Side-chain replacements in a minibinder against a bacterial metal-sensitive transcriptional regulator

The binder covered a helical surface in the C-terminal half of the target, a bacterial metal-sensitive transcriptional regulator. This surface combined a hydrophobic strip with a basic patch at one end. The 64-residue binder lay against it with two helices joined by an acidic loop. Nothing was measured: all structures and effects on binding were model predictions.

Target sequence: MSKTVALPIYAAECREDMLQRLNKVEGQIRGVARMIEEQRPCAEVLQQLASVQGALKRVTRSVLRNYLEKCATDAIKSGEPGIYDDLMEAIYKFVK

Starting binder sequence: SREELEAEMEELKEAFAAQQQAIIEQLERMEDDDGDEEDDRILRAQLDELMRIIRKMKEVREAL

In silico complex, binder last:
Amino acid sequence: MSKTVALPIYAAECREDMLQRLNKVEGQIRGVARMIEEQRPCAEVLQQLASVQGALKRVTRSVLRNYLEKCATDAIKSGEPGIYDDLMEAIYKFVK
Amino acid sequence: SREELEAEMEELKEAFAAQQQAIIEQLERMEDDDGDEEDDRILRAQLDELMRIIRKMKEVREAL
Repeated sequence: MSKTVALPIYAAECREDMLQRLNKVEGQIRGVARMIEEQRPCAEVLQQLASVQGALKRVTRSVLRNYLEKCATDAIKSGEPGIYDDLMEAIYKFVK
Repeated sequence: SREELEAEMEELKEAFAAQQQAIIEQLERMEDDDGDEEDDRILRAQLDELMRIIRKMKEVREAL
């Protein structure tokens, strides 16, 4: 992120939705921490962790869609050195 | 030859755009469904294919 972008990377509604989902995930994570502090059964904690993973997956998909819609095509067209490696690295984190 | 490599790059750009659109459409289908294991498998395969296209583009670009 070396320069100011003339157009926003995220559309305003999309950005707000992503942040809202992340705030919810943050609250869920804090809730799981409290469950562990309170010595709640491991199966209950695992159930809540699965819920957190699902919520975070939705955020990840939203970011991926935005990346593909707004960023990846322009990056390929730019022809900048290293752009192919940057794209492969970003996408690899999803496939991993 | 340079002409062959440039033609291959243009074909790869078209393949990239088509694959990109297919992934976007898959993600749209998954928004309402919360994604099951099959949807996740399809998305991963589509992302793998996009990675292969990008890798090939890099190889062709380096040969130019």

Each trial modified the current lead, initially the starting design, and was compared with it. Replacements always refer to the binder.

Trial 1. Q20R/G35D/R44K replaced Gln20, which hydrogen-bonded to target Thr73 and the Leu68 backbone, and Gly35 and Arg44, which grazed target Arg61 and Val95, respectively. With this variant, binding was expected to increase, and it became the current lead. Arg20 kept both bonds, lay against target Leu68 and also bonded to the Glu69 backbone. Loop residue Asp35 formed salt bridges with target Lys57 and Arg61. Either arginine's reach or the complementary charge could have helped.

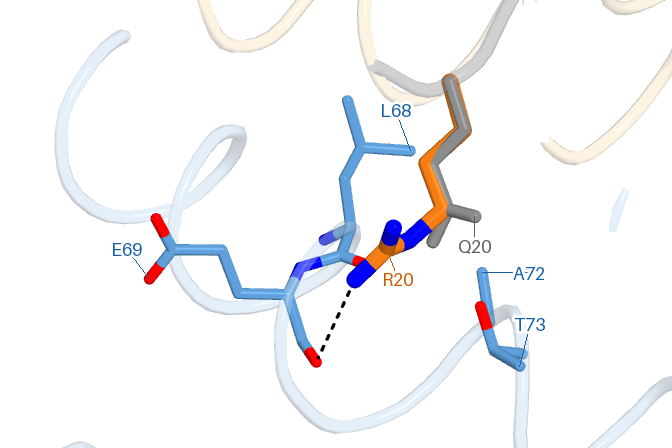
Q20R beside target Leu68, Glu69, Ala72 and Thr73, with the old side chain gray, the new one orange and target residues blue. In every panel, a dashed line is a polar contact in that particular model; the text counts only contacts that most of the models share.

Trial 2. L27I/D34N/R61I altered Leu27, which rested on target Arg61, Leu64 and Arg65; Asp34, paired with target Arg58; and binder Arg61, which touched target Tyr84. The replacements were predicted to leave the binder about equally potent and were not kept. Both isoleucines preserved the packing. Binder positions 34 and 31 lost their salt bridges, suggesting that these were dispensable here.

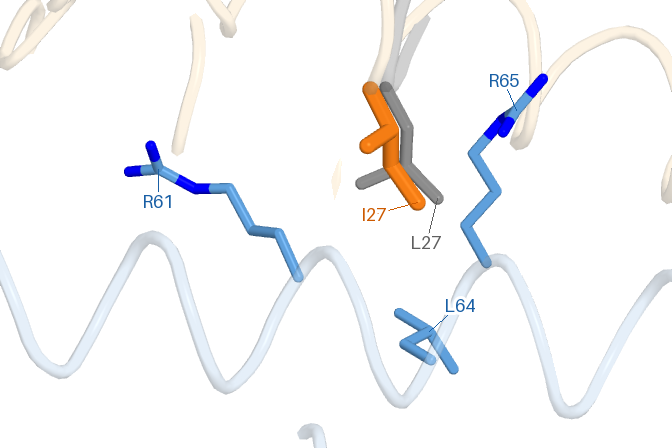
L27I with target Arg61, Leu64 and Arg65.

Trial 3. F16P/M57I replaced Phe16, which contacted target Ala72 and Ile76, and Met57, which contacted target Ile76 and Tyr84. In this model, the pair appeared to leave the binder far worse at binding, and it was discarded. No reliable bound arrangement emerged. Proline may have disrupted the first helix while removing an aromatic contact, although Ile57 could also have contributed.

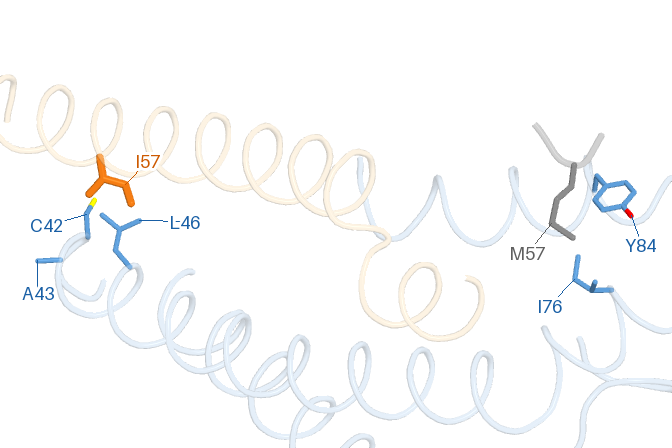
M57I, superimposed on the earlier design's pose, with target Cys42, Ala43, Leu46, Ile76 and Tyr84.

Trial 4. R20Q/L27H/R61E changed Arg20, bonded to target Leu68, Glu69 and Thr73; Leu27, seated on target Arg61, Leu64 and Arg65; and binder Arg61, beside target Tyr84. Binding was expected to decrease, so the current lead stood. Gln20 lacked the bond to target Glu69, while His27 left target Leu64 and hydrogen-bonded to Ser62. Glu61 still touched target Tyr84. The shorter glutamine and the more polar histidine were both plausible causes.

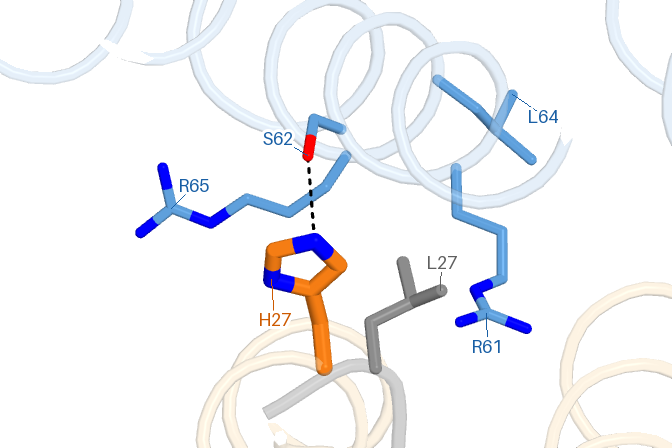
L27H with target Arg61, Ser62, Leu64 and Arg65.

Trial 5. M30I/D48E/R61S involved Met30, against target Arg61; Asp48, brushing target Val95; and binder Arg61, against target Tyr84. Predicted potency remained about equal, and the variant was set aside. Ile30 and Ser61 retained their partners, whereas Glu48 had no persistent one. Binder position 61 apparently did not need a long, charged side chain.

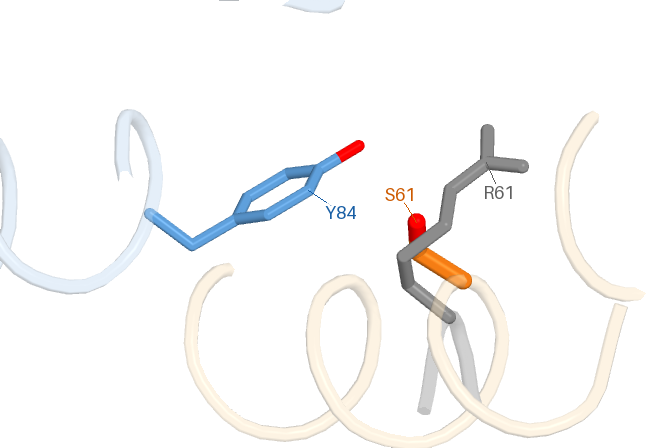
R61S with target Tyr84.

Trial 6. E28Y replaced a glutamate that formed a salt bridge with target Arg65 but lay near the like-charged Glu69. In the model, it left the binder no better or worse at binding and was not adopted. Tyr28 leaned on target Arg65 and hydrogen-bonded to Glu69, perhaps offsetting the lost ion pair.

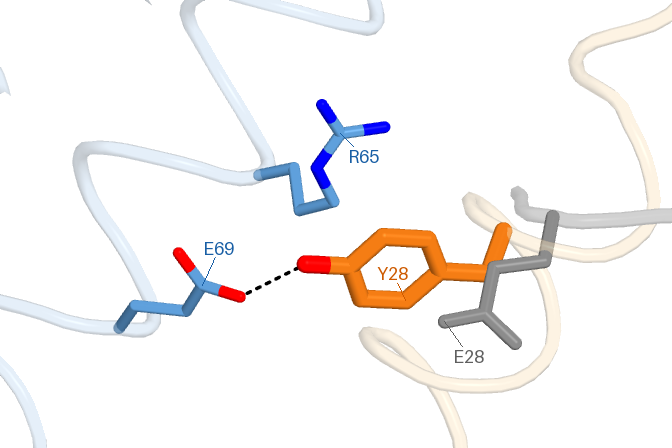
E28Y with target Arg65 and Glu69.

Trial 7. E28L/D40N removed two acids: Glu28, paired with target Arg65, and Asp40, paired with target Lys57 and Arg61. Binding was expected to stay level, and the current lead was retained. Leu28 packed against target Arg65, and Asn40 hydrogen-bonded to target Arg61. Neutral contacts seemed adequate at both positions.

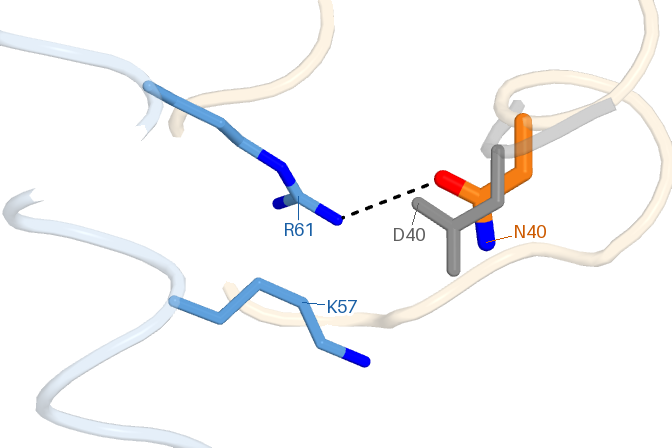
D40N with target Lys57 and Arg61.

Trial 8. F16D/D40W replaced Phe16, on target Ala72 and Ile76, and Asp40, which bridged target Lys57 and Arg61. The pair was predicted to render the binder far less potent and was dropped. The model could not place the binder with confidence. As in trial 3, Phe16 was gone, and a carboxylate would probably suit its nonpolar site poorly.

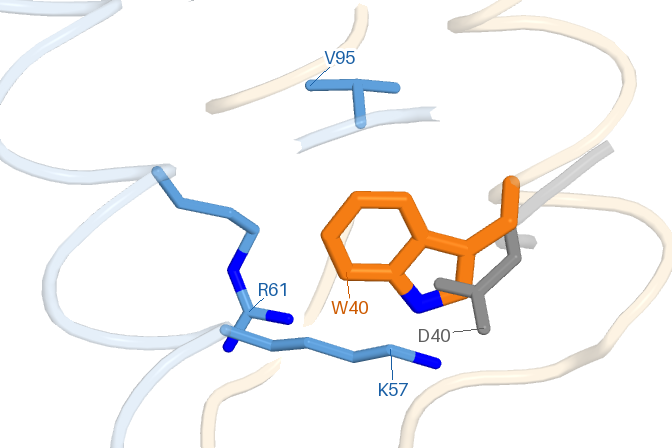
D40W with target Lys57, Arg61 and Val95.

Trial 9. D40E/I54V changed Asp40, paired with target Lys57 and Arg61, and Ile54, nestled against target Tyr84, Leu87 and Met88. Modelled binding appeared no better or worse, and neither replacement was kept. Glu40 preserved both salt bridges. The smaller Val54 lost only target Leu87, apparently a tolerable trim.

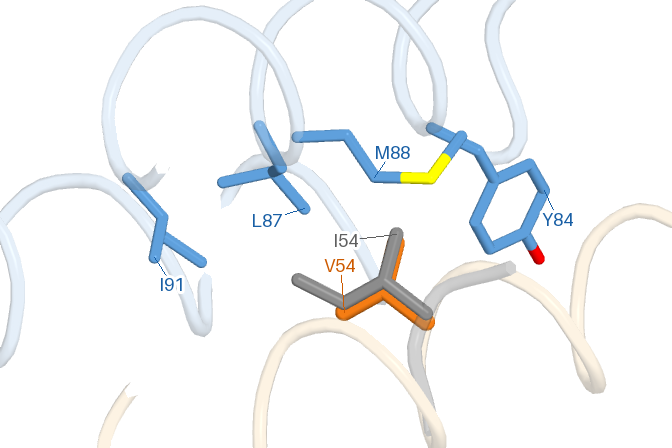
I54V with target Tyr84, Leu87, Met88 and Ile91.

Trial 10. K13L/E28R replaced Lys13, which had no consistent partner, and Glu28, between target Arg65 and Glu69. Once this variant was considered, binding was expected to increase, and both replacements entered the current lead. Leu13 brushed target Ile76. Arg28 formed a salt bridge with target Glu69 while lying against the like-charged Arg65. The gain may have come from extending the nonpolar face, from the switched ion pair, or from both.

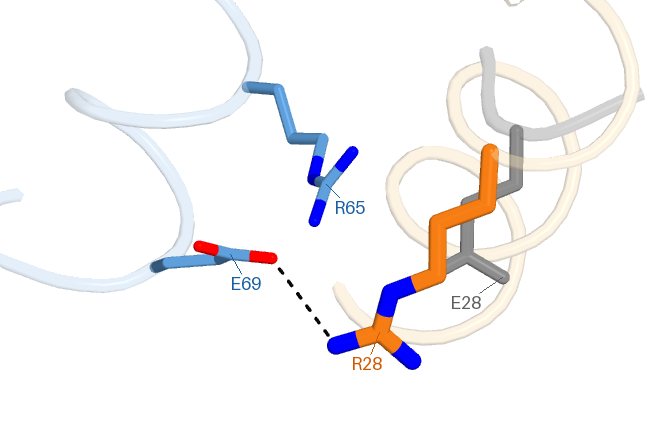
E28R with target Arg65 and Glu69.

Trial 11. R20K/E31L/D35E altered Arg20, bonded to target Leu68, Glu69 and Thr73; Glu31, paired with target Arg65; and Asp35, now paired only with target Lys57. The variant was predicted to be less potent and was discarded. Lys20 kept the bond to target Thr73 but neither backbone bond, plausibly because it lacked arginine's branched set of donors. Leu31 traded its salt bridge for a backbone bond to target Arg58, while Glu35 reached target Lys57 and Arg61.

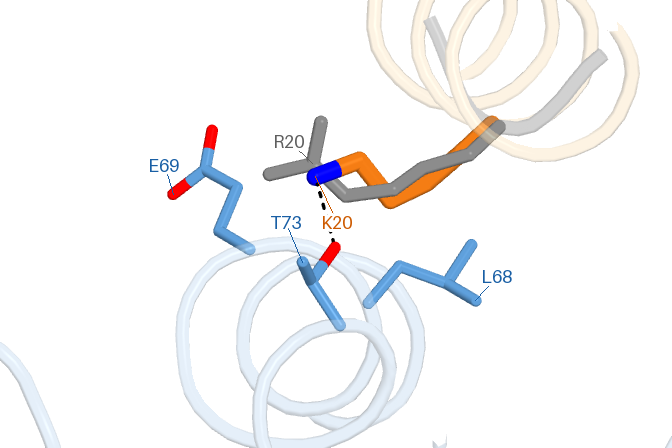
R20K with target Leu68, Glu69 and Thr73.

Trial 12. R20D/L47V replaced Arg20, with the same bonds, and Leu47, which packed against target Leu64, Ile91 and Val95. In this model, the pair left the binder worse at binding and was not carried forward. Asp20 lost the bonds to the target backbone, which a carboxylate cannot donate. Val47 reached only target Val95, and binder Leu50 lost target Ile91. Weaker bonding and thinner packing may both have mattered.

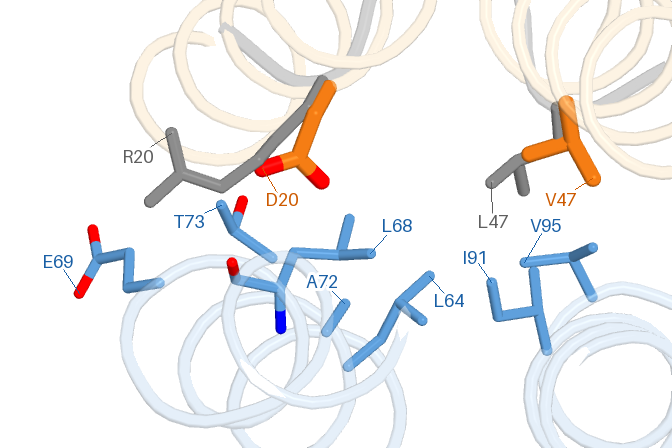
R20D and L47V with target Leu64, Leu68, Glu69, Ala72, Thr73, Ile91 and Val95.

Trial 13. R28Y/D35E/L50F changed Arg28, paired with target Glu69; Asp35, paired with target Lys57; and Leu50, on target Ile91. Binding was expected to stay level, leaving the current lead unchanged. Tyr28 hydrogen-bonded to target Glu69, Glu35 kept its partner, and Phe50 additionally reached target Leu68. Arginine thus seemed inessential at position 28, unless the larger Phe50 compensated.

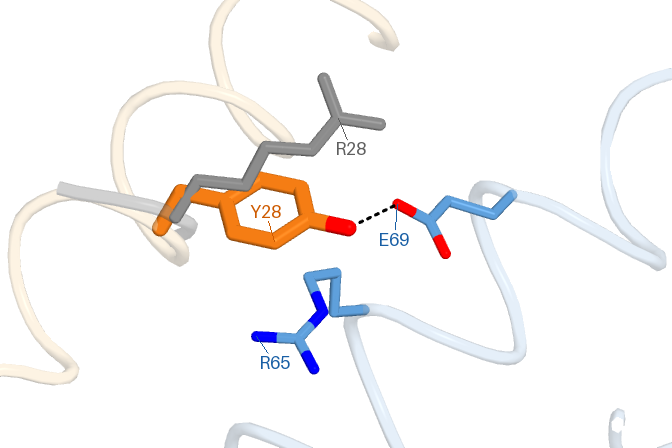
R28Y with target Arg65 and Glu69.

Trial 14. L13M/I23V/D40W replaced Leu13, grazing target Ile76; Ile23, on target Leu68; and Asp40, paired with target Lys57 and Arg61. The binder was predicted to be about equally potent, and the variant was set aside. Met13 contacted target Ile76 and Lys77, Val23 kept its partner, and Trp40 exchanged the salt bridges for packing on target Phe94 and Val95. Tolerance of tryptophan here pointed to F16D as the likelier cause in trial 8.

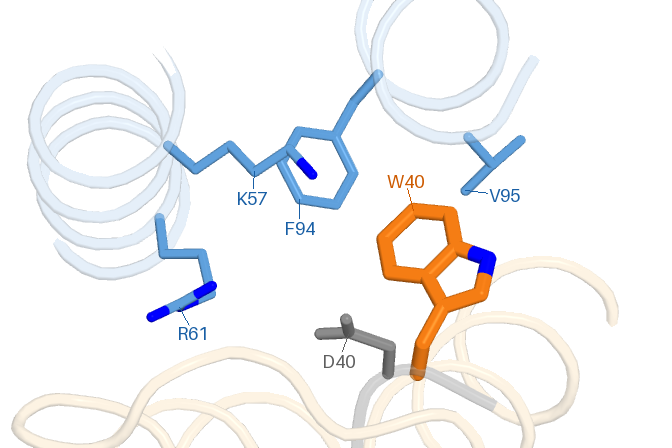
D40W with target Lys57, Arg61, Phe94 and Val95.

Trial 15. D34N/D39E/D48R involved Asp34 and Asp39, both then without stable partners, and Asp48, at the edge of target Val95. Modelled binding improved, and all three replacements joined the current lead. Arg48 lay against target Val95 and hydrogen-bonded to its backbone. Asn34 and Glu39 made no lasting contact, so the long arginine was the likeliest contributor, although it was not tested alone.

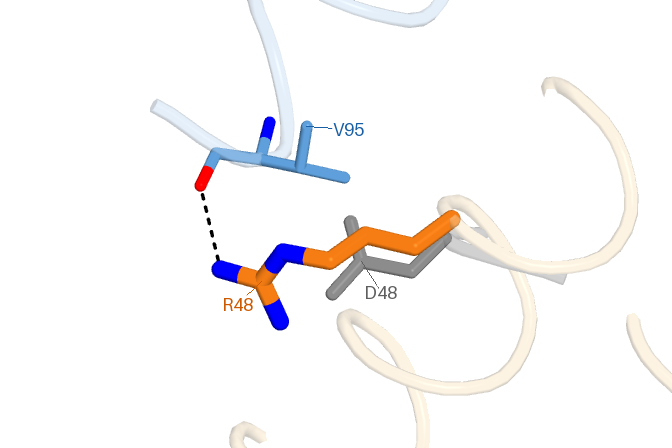
D48R with target Val95.

Trial 16. A17D replaced a first-helix alanine that had no regular contact with the target. Binding was expected to increase, and the variant became the current lead. Asp17 only skimmed target Thr73, and Arg20 lost its bond to the target Glu69 backbone. The contacts did not explain the gain.

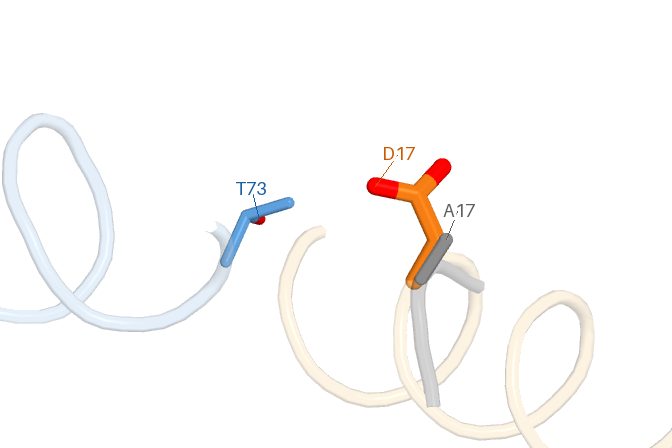
A17D with target Thr73.

Trial 17. I23F/E31Q/R55V changed Ile23, on target Leu68; Glu31, paired with target Arg65; and Arg55, on target Met88. The replacements were predicted to render the binder far less potent and were dropped. Phe23 reached target Leu64 and Leu68, but binder Ile24, Leu27 and Met30 lost contact with target Leu68, Leu64 and Arg61, respectively. Gln31 had no steady partner, while Val55 kept its own. The bulky ring may have displaced the first helix, although its effect was not isolated.

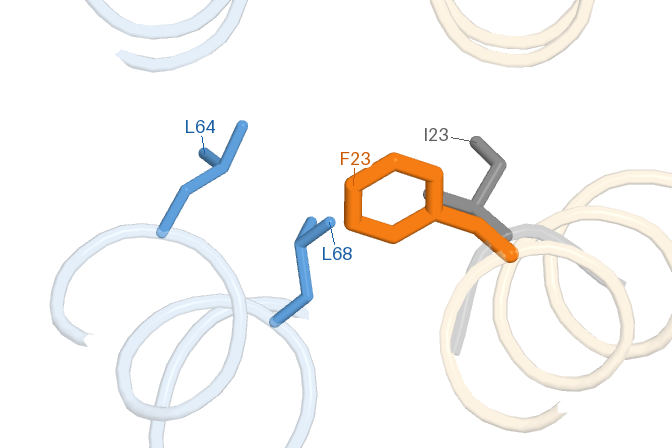
I23F with target Leu64 and Leu68.

The best design overall came from trial 16 and carried K13L/A17D/Q20R/E28R/D34N/G35D/D39E/R44K/D48R. It had a confidently modelled interface and was predicted to bind far better than the starting design.

Final binder sequence: SREELEAEMEELLEAFDAQRQAIIEQLRRMEDDNDDEEEDRILKAQLRELMRIIRKMKEVREAL

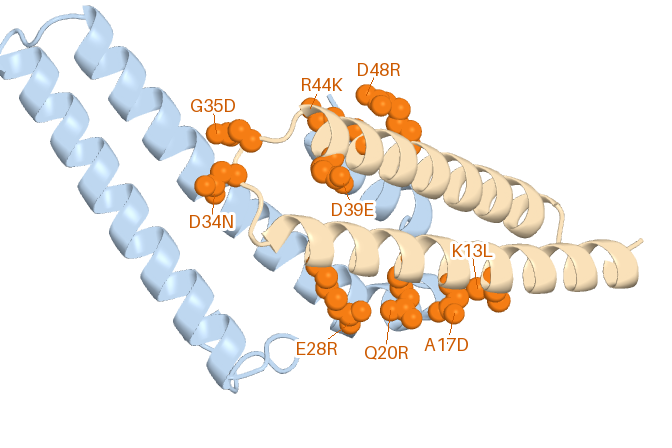
The final complex, with the target pale blue, the binder pale orange and side chains differing from the start as orange spheres.

The predictions favored continuous nonpolar cover of the target's hydrophobic strip. On the binder's first helix, this meant aromatic Phe16 against target Ala72 and Ile76, and aliphatic residues at 23, 24 and 27 over target Leu64 and Leu68. On the second, Leu47, Leu50, Met51, Ile54 and Met57 covered the surface around target Tyr84, Met88, Ile91 and Val95.

Around this core, the predictions favored long hydrogen-bond donors that could reach the target backbone: Arg20 at target Leu68 and Arg48 at target Val95. Binder Glu31, Asp40 and Lys58 complemented target Arg65, Arg61 and Asp85, respectively, although binder positions 28, 40 and 61 accepted varied chemistry. Asp17 was the only gain isolated to a single replacement.

Variants with proline or aspartate at binder position 16, phenylalanine at 23, histidine at 27, valine at 47, or replacements of Arg20 or Glu31 were all predicted to bind worse. These are the changes to avoid, with the caution that each was tested only in combination.